A glutamate on one of the target's helices lay at the center of this binding site, between the binder's CDR2 and CDR3 loops. The target was a putative lumazine-binding protein from Palleronia, possibly a single domain of it, and the binder was a nanobody. All structures and binding outcomes here came from computational prediction, and none from an experiment.

Target sequence: MGAEDAARATLEQFIDATARRDLSLMRSLFHADAAFSGRLGQREVVGSIYPFFDHLAQNEVYSTYAARIVALSAAPGCAGARLEQRELFGATWDTFLHLRDGPEGWQITAMLSCPRA

Starting nanobody: QVQLQESGGGLVQAGGSLRLSCAASERISDFGAVGWFRQGPGKEREFAAAITAVLGGTYYADSVKGRFTISRDNDKNTVYLQMNSLKPDDTAVYYCAASGWYSGSLIGRLEFYDYWGQGTQVTVSS

Predicted starting complex, target first:
Amino acid sequence: MGAEDAARATLEQFIDATARRDLSLMRSLFHADAAFSGRLGQREVVGSIYPFFDHLAQNEVYSTYAARIVALSAAPGCAGARLEQRELFGATWDTFLHLRDGPEGWQITAMLSCPRA
Amino acid sequence: QVQLQESGGGLVQAGGSLRLSCAASERISDFGAVGWFRQGPGKEREFAAAITAVLGGTYYADSVKGRFTISRDNDKNTVYLQMNSLKPDDTAVYYCAASGWYSGSLIGRLEFYDYWGQGTQVTVSS
Repeated sequence: MGAEDAARATLEQFIDATARRDLSLMRSLFHADAAFSGRLGQREVVGSIYPFFDHLAQNEVYSTYAARIVALSAAPGCAGARLEQRELFGATWDTFLHLRDGPEGWQITAMLSCPRA
Repeated sequence: QVQLQESGGGLVQAGGSLRLSCAASERISDFGAVGWFRQGPGKEREFAAAITAVLGGTYYADSVKGRFTISRDNDKNTVYLQMNSLKPDDTAVYYCAASGWYSGSLIGRLEFYDYWGQGTQVTVSS
């Protein structure tokens, strides 16, 4: 499985964990020191990933949620992706992710989440 | 631009088997999901089976679970539907469909799929 395919597999797990609000799976997809920036509810966040996990734990994800990979660029051991996520926390999002291959497999190291109007 | 071509349909006696193929003009891994729908005489088009393109997660309608198996061959850009223990009620036009979207809860809905093949007829005689 090449880097692009491995990154897509991680992104599919991220999407599934979002849809099912599977916090255990979601946490396992991220590096322990992963970063987050973007909007969570009414507040802007620049820091660690943990406020995002808290937000997912506190807000519903409805059965109308869907996502698509808008762009994926992979190199040996790393990747960057842009997702479109619809029907999530009352909005549609552009979500940017950085991924790397490490000792525990591919993990997300950074997430930037931007709402669309 | 995306083209899906079904093959493998035909006439088979009840209890028999058929294998349907869906060849895609693009890599199967470039879609979020690929699936099969069917439309029997006088019925609405309904979900049969789907597979997620990279992780290979499989989903089945209750009416075919245990008898149908969806699989893929990424080298050939092809998705297969192995249909065993066929019944007259399985008589339908079978459509291959693909979606650029990922959703486990929507994977069985017609509206989730963006691209459709022209269909292949399966007829199961008693």

Numbering runs sequentially along each chain, without an antibody scheme. The glutamate was target E12. The binder's CDR1 and CDR2 lay along its helix, while CDR3 reached across to the strand around target A67 and the loop before it. Each mutant was made from, and compared with, the best design so far, called the template.

The first mutant was S29G/G32V/Y102F. In CDR1, S29 had grazed target D5 and R8, and G32 had no steady partner. In CDR3, Y102 had hydrogen-bonded to target E12, packed against E12, I15 and I69, and paired its backbone with A67. The mutant was predicted to reduce affinity. It could not be placed reliably on the target, and no single substitution could be blamed.

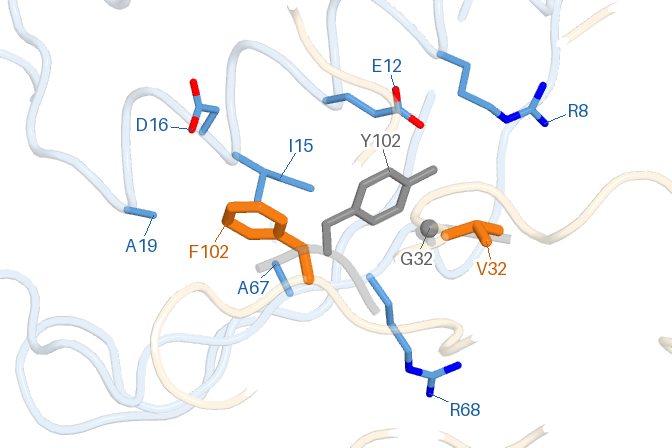
Y102F and G32V near target E12, I15 and A67, with old side chains in gray, new ones in orange and target residues in blue. These views use one predicted model apiece and draw its polar contacts as dashes; only those that persist from model to model count as bonds in the text.

Y102F was then tested alone, removing only the hydroxyl from the ring beside target E12. It appeared neutral for predicted binding, and the template stayed. Phenylalanine kept the packing and backbone pairing, though binder L106 lost touch with target T64. The hydroxyl therefore seemed dispensable, which cast suspicion for the earlier loss on the CDR1 substitutions.

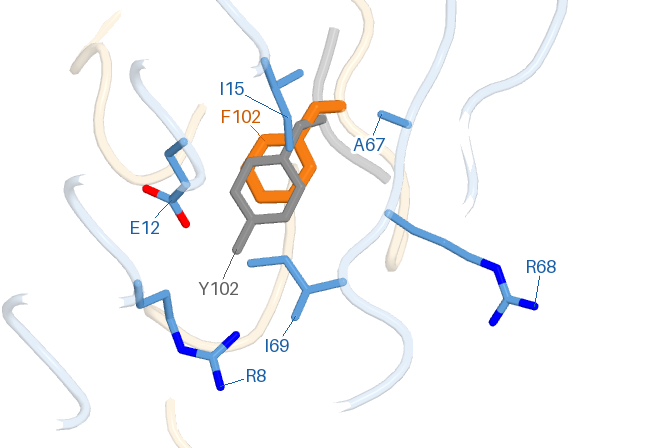
Y102F among target E12, I15, A67 and I69.

V54H/W101K/L106N replaced three nonpolar side chains. V54 in CDR2 had rested on target R8, A9 and E12. In CDR3, W101 had covered target A66, A67, R68, E84 and R86, and L106 had touched T64. The mutant showed a loss of predicted affinity and had no dependable pose. Trading a broad ring for a positive charge near two target arginines may have contributed, but that change was not isolated.

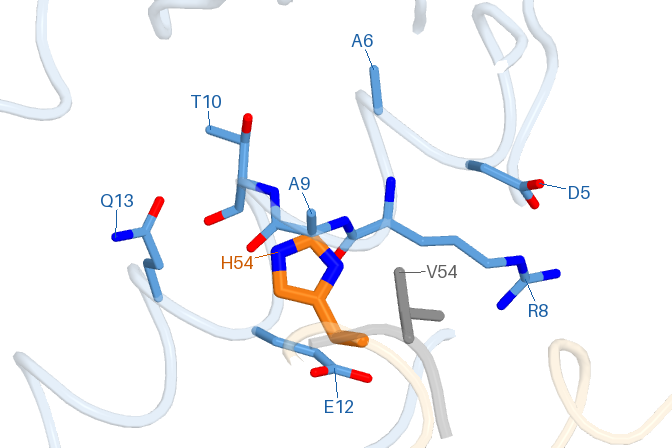
V54H, laid onto the earlier design's pose, beside target R8, A9 and E12.

Y102N put a small amide in place of the ring that lay against target E12, I15 and I69. It was predicted to weaken binding, and the model found no convincing complex. Since phenylalanine had been tolerated, the ring's nonpolar bulk was probably what this position needed.

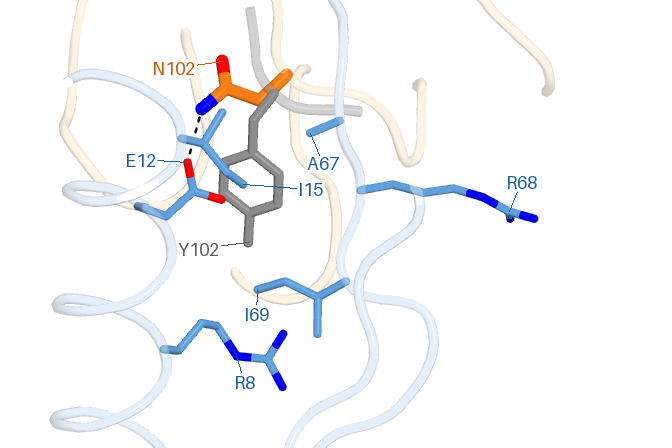
Y102N with target E12, I15, A67 and I69.

G57R added a long, positive side chain to CDR2, where glycine had made no lasting contact. Taken on its own, it appeared to favor binding in the model, and it became the template. The arginine formed a salt bridge with target D16, which likely outweighed the nearby like charge of target R20. In this complex binder T52 hydrogen-bonded to target E12, while Y102 no longer did.

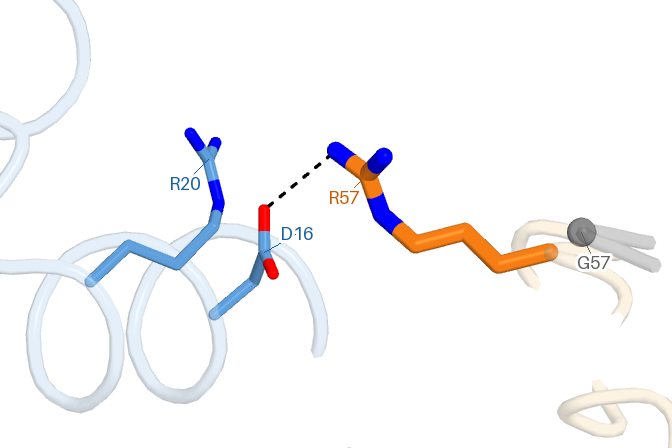
G57R beside target D16 and R20.

Next came V54A/S99N/S105T. V54 had packed on target R8 and A9, with a backbone hydrogen bond to E12. In CDR3, S99 had no regular partner and S105 leaned on target S63. Predicted affinity showed essentially no change, so the template was kept. A54 retained the backbone bond and packed on target R8 and E12, N99 remained out of contact, and T105 still met S63. These positions apparently tolerated modest changes in size.

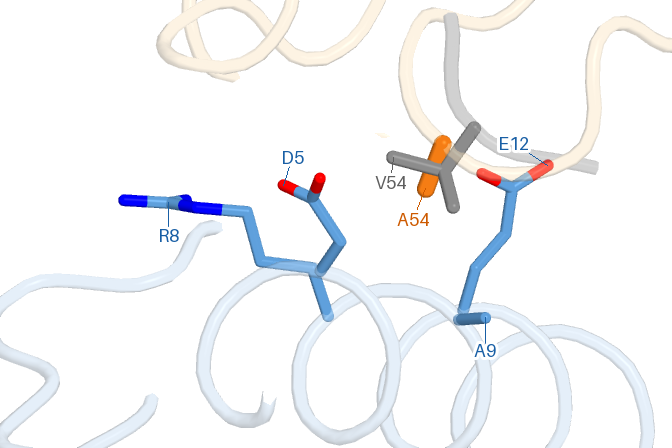
V54A against target R8, A9 and E12.

W101Q/Y102I/S103T rewrote the middle of CDR3. W101 had covered the target's strands, Y102 had lain against target E12, I15 and I69, and S103 had touched A66 and hydrogen-bonded to the backbone of Y65. The mutant was predicted to lower affinity, and its placement was uncertain. Losing both aromatic rings was a plausible cause, though the three effects could not be separated.

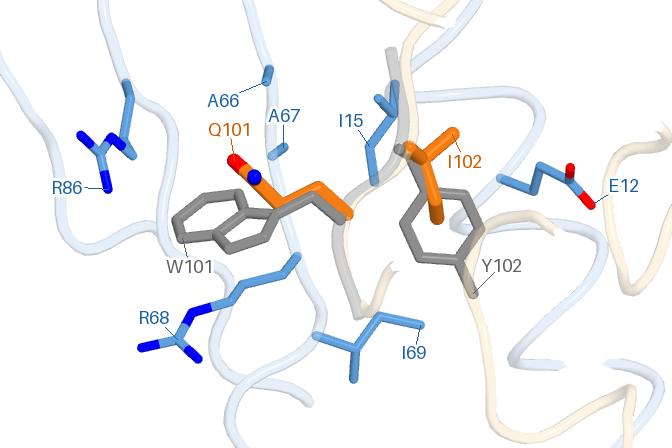
Y102I and W101Q near target E12, I15, A66, R68 and R86.

S29V/L55F/S105F enlarged a residue in each CDR. S29 had brushed target D5 and R8, and S105 had touched S63. L55 had packed on target A9, E12 and Q13, with its backbone bonded to E12. Together, the substitutions appeared to disfavor binding strongly in the prediction. No trustworthy pose emerged, so crowding by the larger side chains remained a guess.

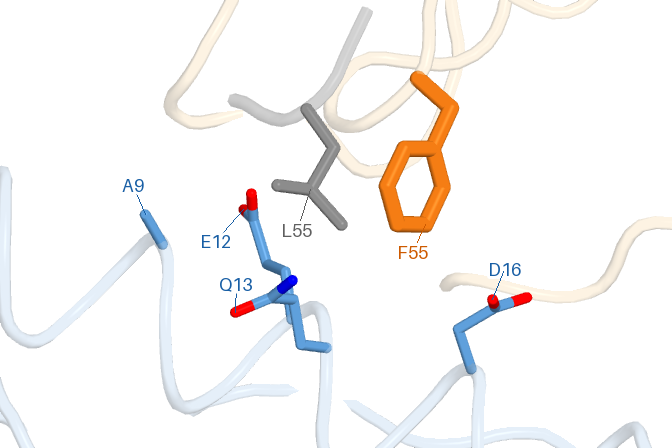
L55F beside target A9, E12, Q13 and D16.

S29R/D30T/S103N altered the lightly engaged S29, the S103 that bonded to target Y65, and D30, which formed a salt bridge with target R8 while sitting near the like charge of E4. The mutant showed a large loss of predicted affinity and did not settle into a credible complex. Making CDR1 more positive beside target R8 might have hurt, as might disturbing the serine's backbone bond.

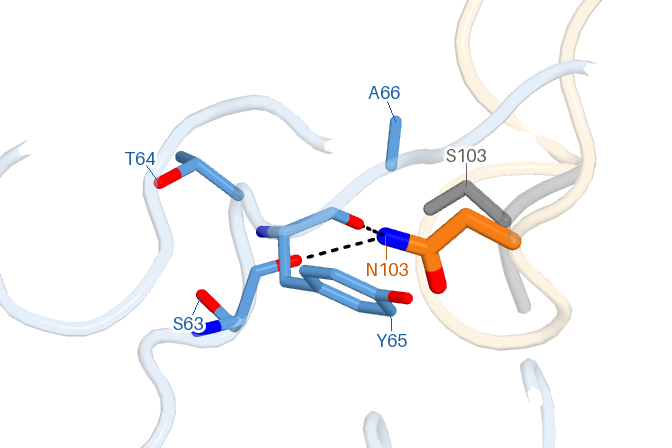
S103N with target S63, T64, Y65 and A66.

D30L/Y102W/L106P removed the charge facing target R8, enlarged the ring against target I15, and put proline where leucine had touched target T64. It was predicted to reduce affinity, with no reliable binding arrangement. Tryptophan might have been too large, or proline might have reshaped CDR3, but neither was tested separately.

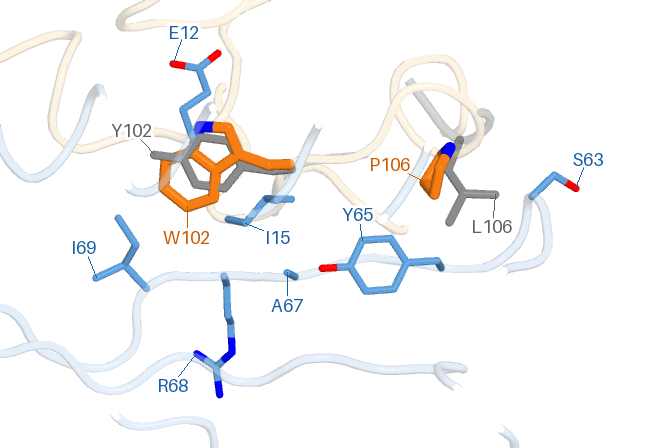
Y102W and L106P near target E12, I15, S63, Y65 and A67.

R27K/T52H/S103P touched all three loops. R27 only skimmed target E4 and D5 in this template, whereas T52 hydrogen-bonded to target E12 and S103 to the backbone of Y65. The combination appeared to disfavor binding in the model, which left its position unresolved. Two small hydrogen-bonding side chains had been replaced at once, and either could have mattered.

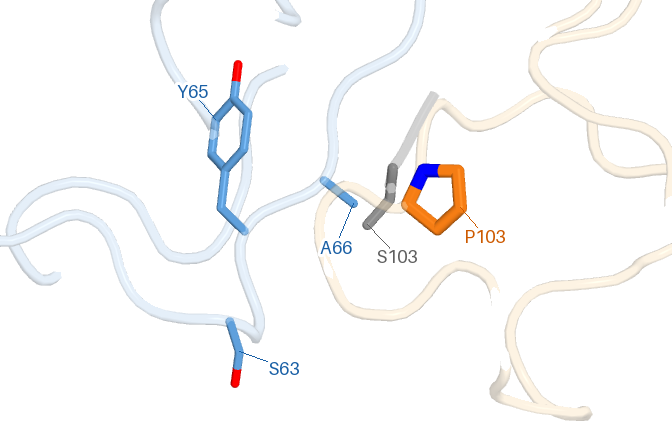
S103P beside target S63, Y65 and A66.

S105A removed the hydroxyl from the serine resting on target S63. The mutant showed about the same predicted affinity and was not carried forward. Alanine still packed on S63, although binder V54 lost its backbone bond to target E12. As with threonine earlier, a small side chain seemed sufficient.

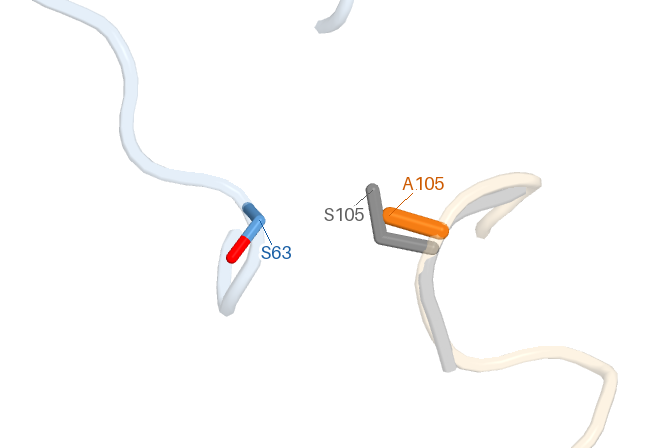
S105A next to target S63.

D30N neutralized the aspartate between target R8 and E4. It was predicted to preserve affinity, and the template stayed. Asparagine made only glancing contact with R8. The lost salt bridge may have been offset by relief from repulsion by E4, so losing this charge was unlikely to explain the earlier D30 mutants by itself.

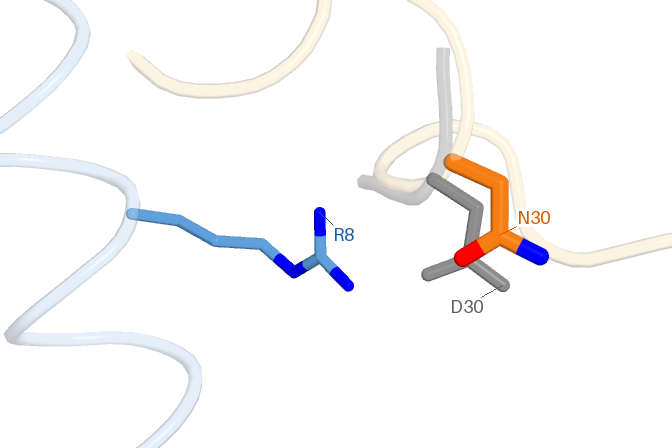
D30N next to target R8.

L106E placed a negative charge where leucine had packed on target T64. On its own, it appeared to disfavor binding, as modelled, and yielded no well-defined complex. The original contact was too slight to explain this fully. Leucine may also have supported the shape of CDR3, or the charge may have been poorly accommodated.

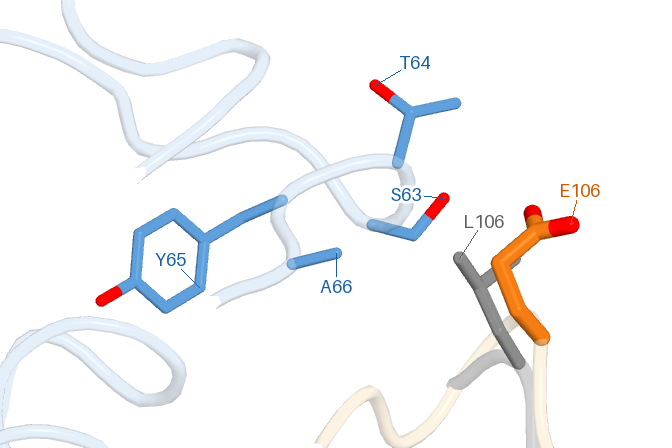
L106E along target S63, T64, Y65 and A66.

A53S/V54A/G104L changed V54, which lay on target R8 and A9, and two residues without steady contacts, A53 in CDR2 and G104 in CDR3. The mutant showed a large gain in predicted affinity and became the template. L104 packed on target A19 and R20. S53 just reached target E12, A54 packed on R8 and E12 while keeping its backbone bond, and binder S29 gained a backbone hydrogen bond to target R8. The leucine's added nonpolar contact was an attractive explanation, especially as V54A had appeared in a neutral mutant, but the gain could be credited only to the trio.

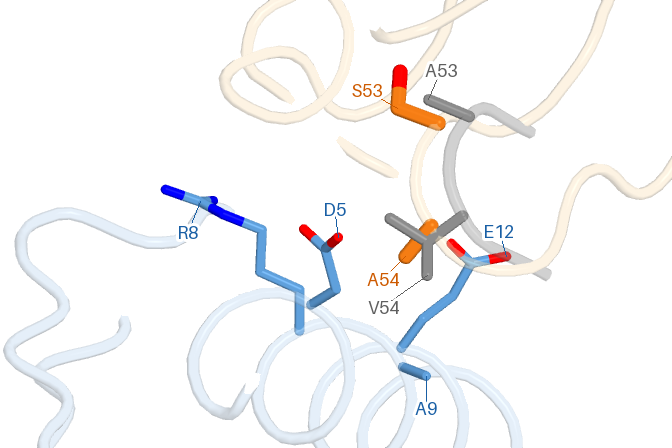
V54A and A53S beside target R8, A9 and E12.

D30S/T52L/L55N replaced the partner of target R8, the threonine bonded to target E12, and the leucine on target A9, E12 and Q13. It was predicted to reduce affinity sharply. S30 and L52 made no steady contacts, and N55 hydrogen-bonded to target D16 instead. Binder S29 and A54 also lost their contacts with target R8, while S105 gained a bond to the backbone of target S63. The new bonds apparently could not make up for a looser hold on the helix.

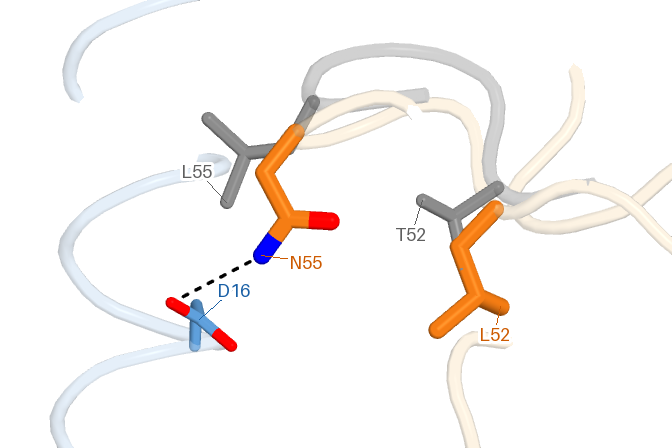
L55N and T52L, with the old binder laid onto the new pose, and target D16.

L55R changed only that leucine on target A9, E12 and Q13. It appeared to disfavor binding strongly in the prediction. Arginine kept the backbone bond and the packing on E12 and Q13, but lost A9 and formed no salt bridge despite the nearby acids. Binder S105 again bonded to the backbone of target S63. The position probably needed a compact nonpolar side chain, consistent with the large losses in the mutants carrying phenylalanine or asparagine there.

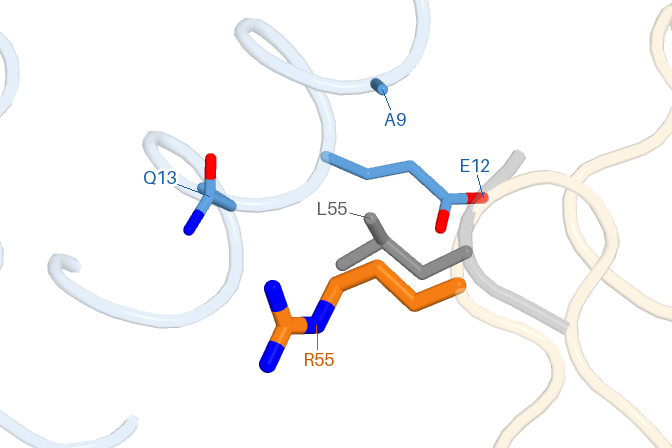
L55R against target A9, E12 and Q13.

The best design overall carried A53S/V54A/G57R/G104L. It was predicted to bind far better than the starting nanobody, with a moderately confident interface.

Final nanobody: QVQLQESGGGLVQAGGSLRLSCAASERISDFGAVGWFRQGPGKEREFAAAITSALGRTYYADSVKGRFTISRDNDKNTVYLQMNSLKPDDTAVYYCAASGWYSLSLIGRLEFYDYWGQGTQVTVSS

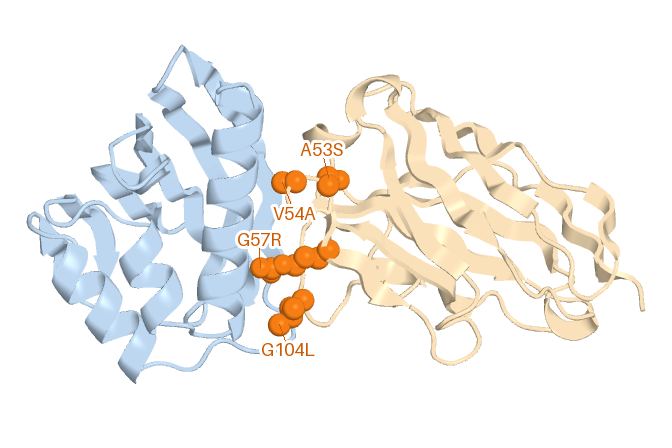
The whole final complex, with the target in pale blue, the binder in pale orange and the side chains that differ from the start as orange spheres.

The predictions favored a binder that held the target's E12 helix from both sides. In CDR2, that meant leucine at 55 against target A9, arginine at 57 paired with target D16, and small residues at 52 to 54, with T52 bonded to target E12. In CDR3, it meant tyrosine or phenylalanine at 102 against target I15, and leucine at 106. Leucine at 104, on target A19 and R20, was favored together with S53 and A54. W101 across the strands and S103 on the backbone of target Y65 seemed worth keeping, though they were only changed in combinations. Binder position 30 accepted aspartate or asparagine, and 105 accepted several small residues. The predictions argued against arginine at 55, asparagine at 102 and glutamate at 106, and suggested that charge was best added where it could reach a partner without displacing existing packing.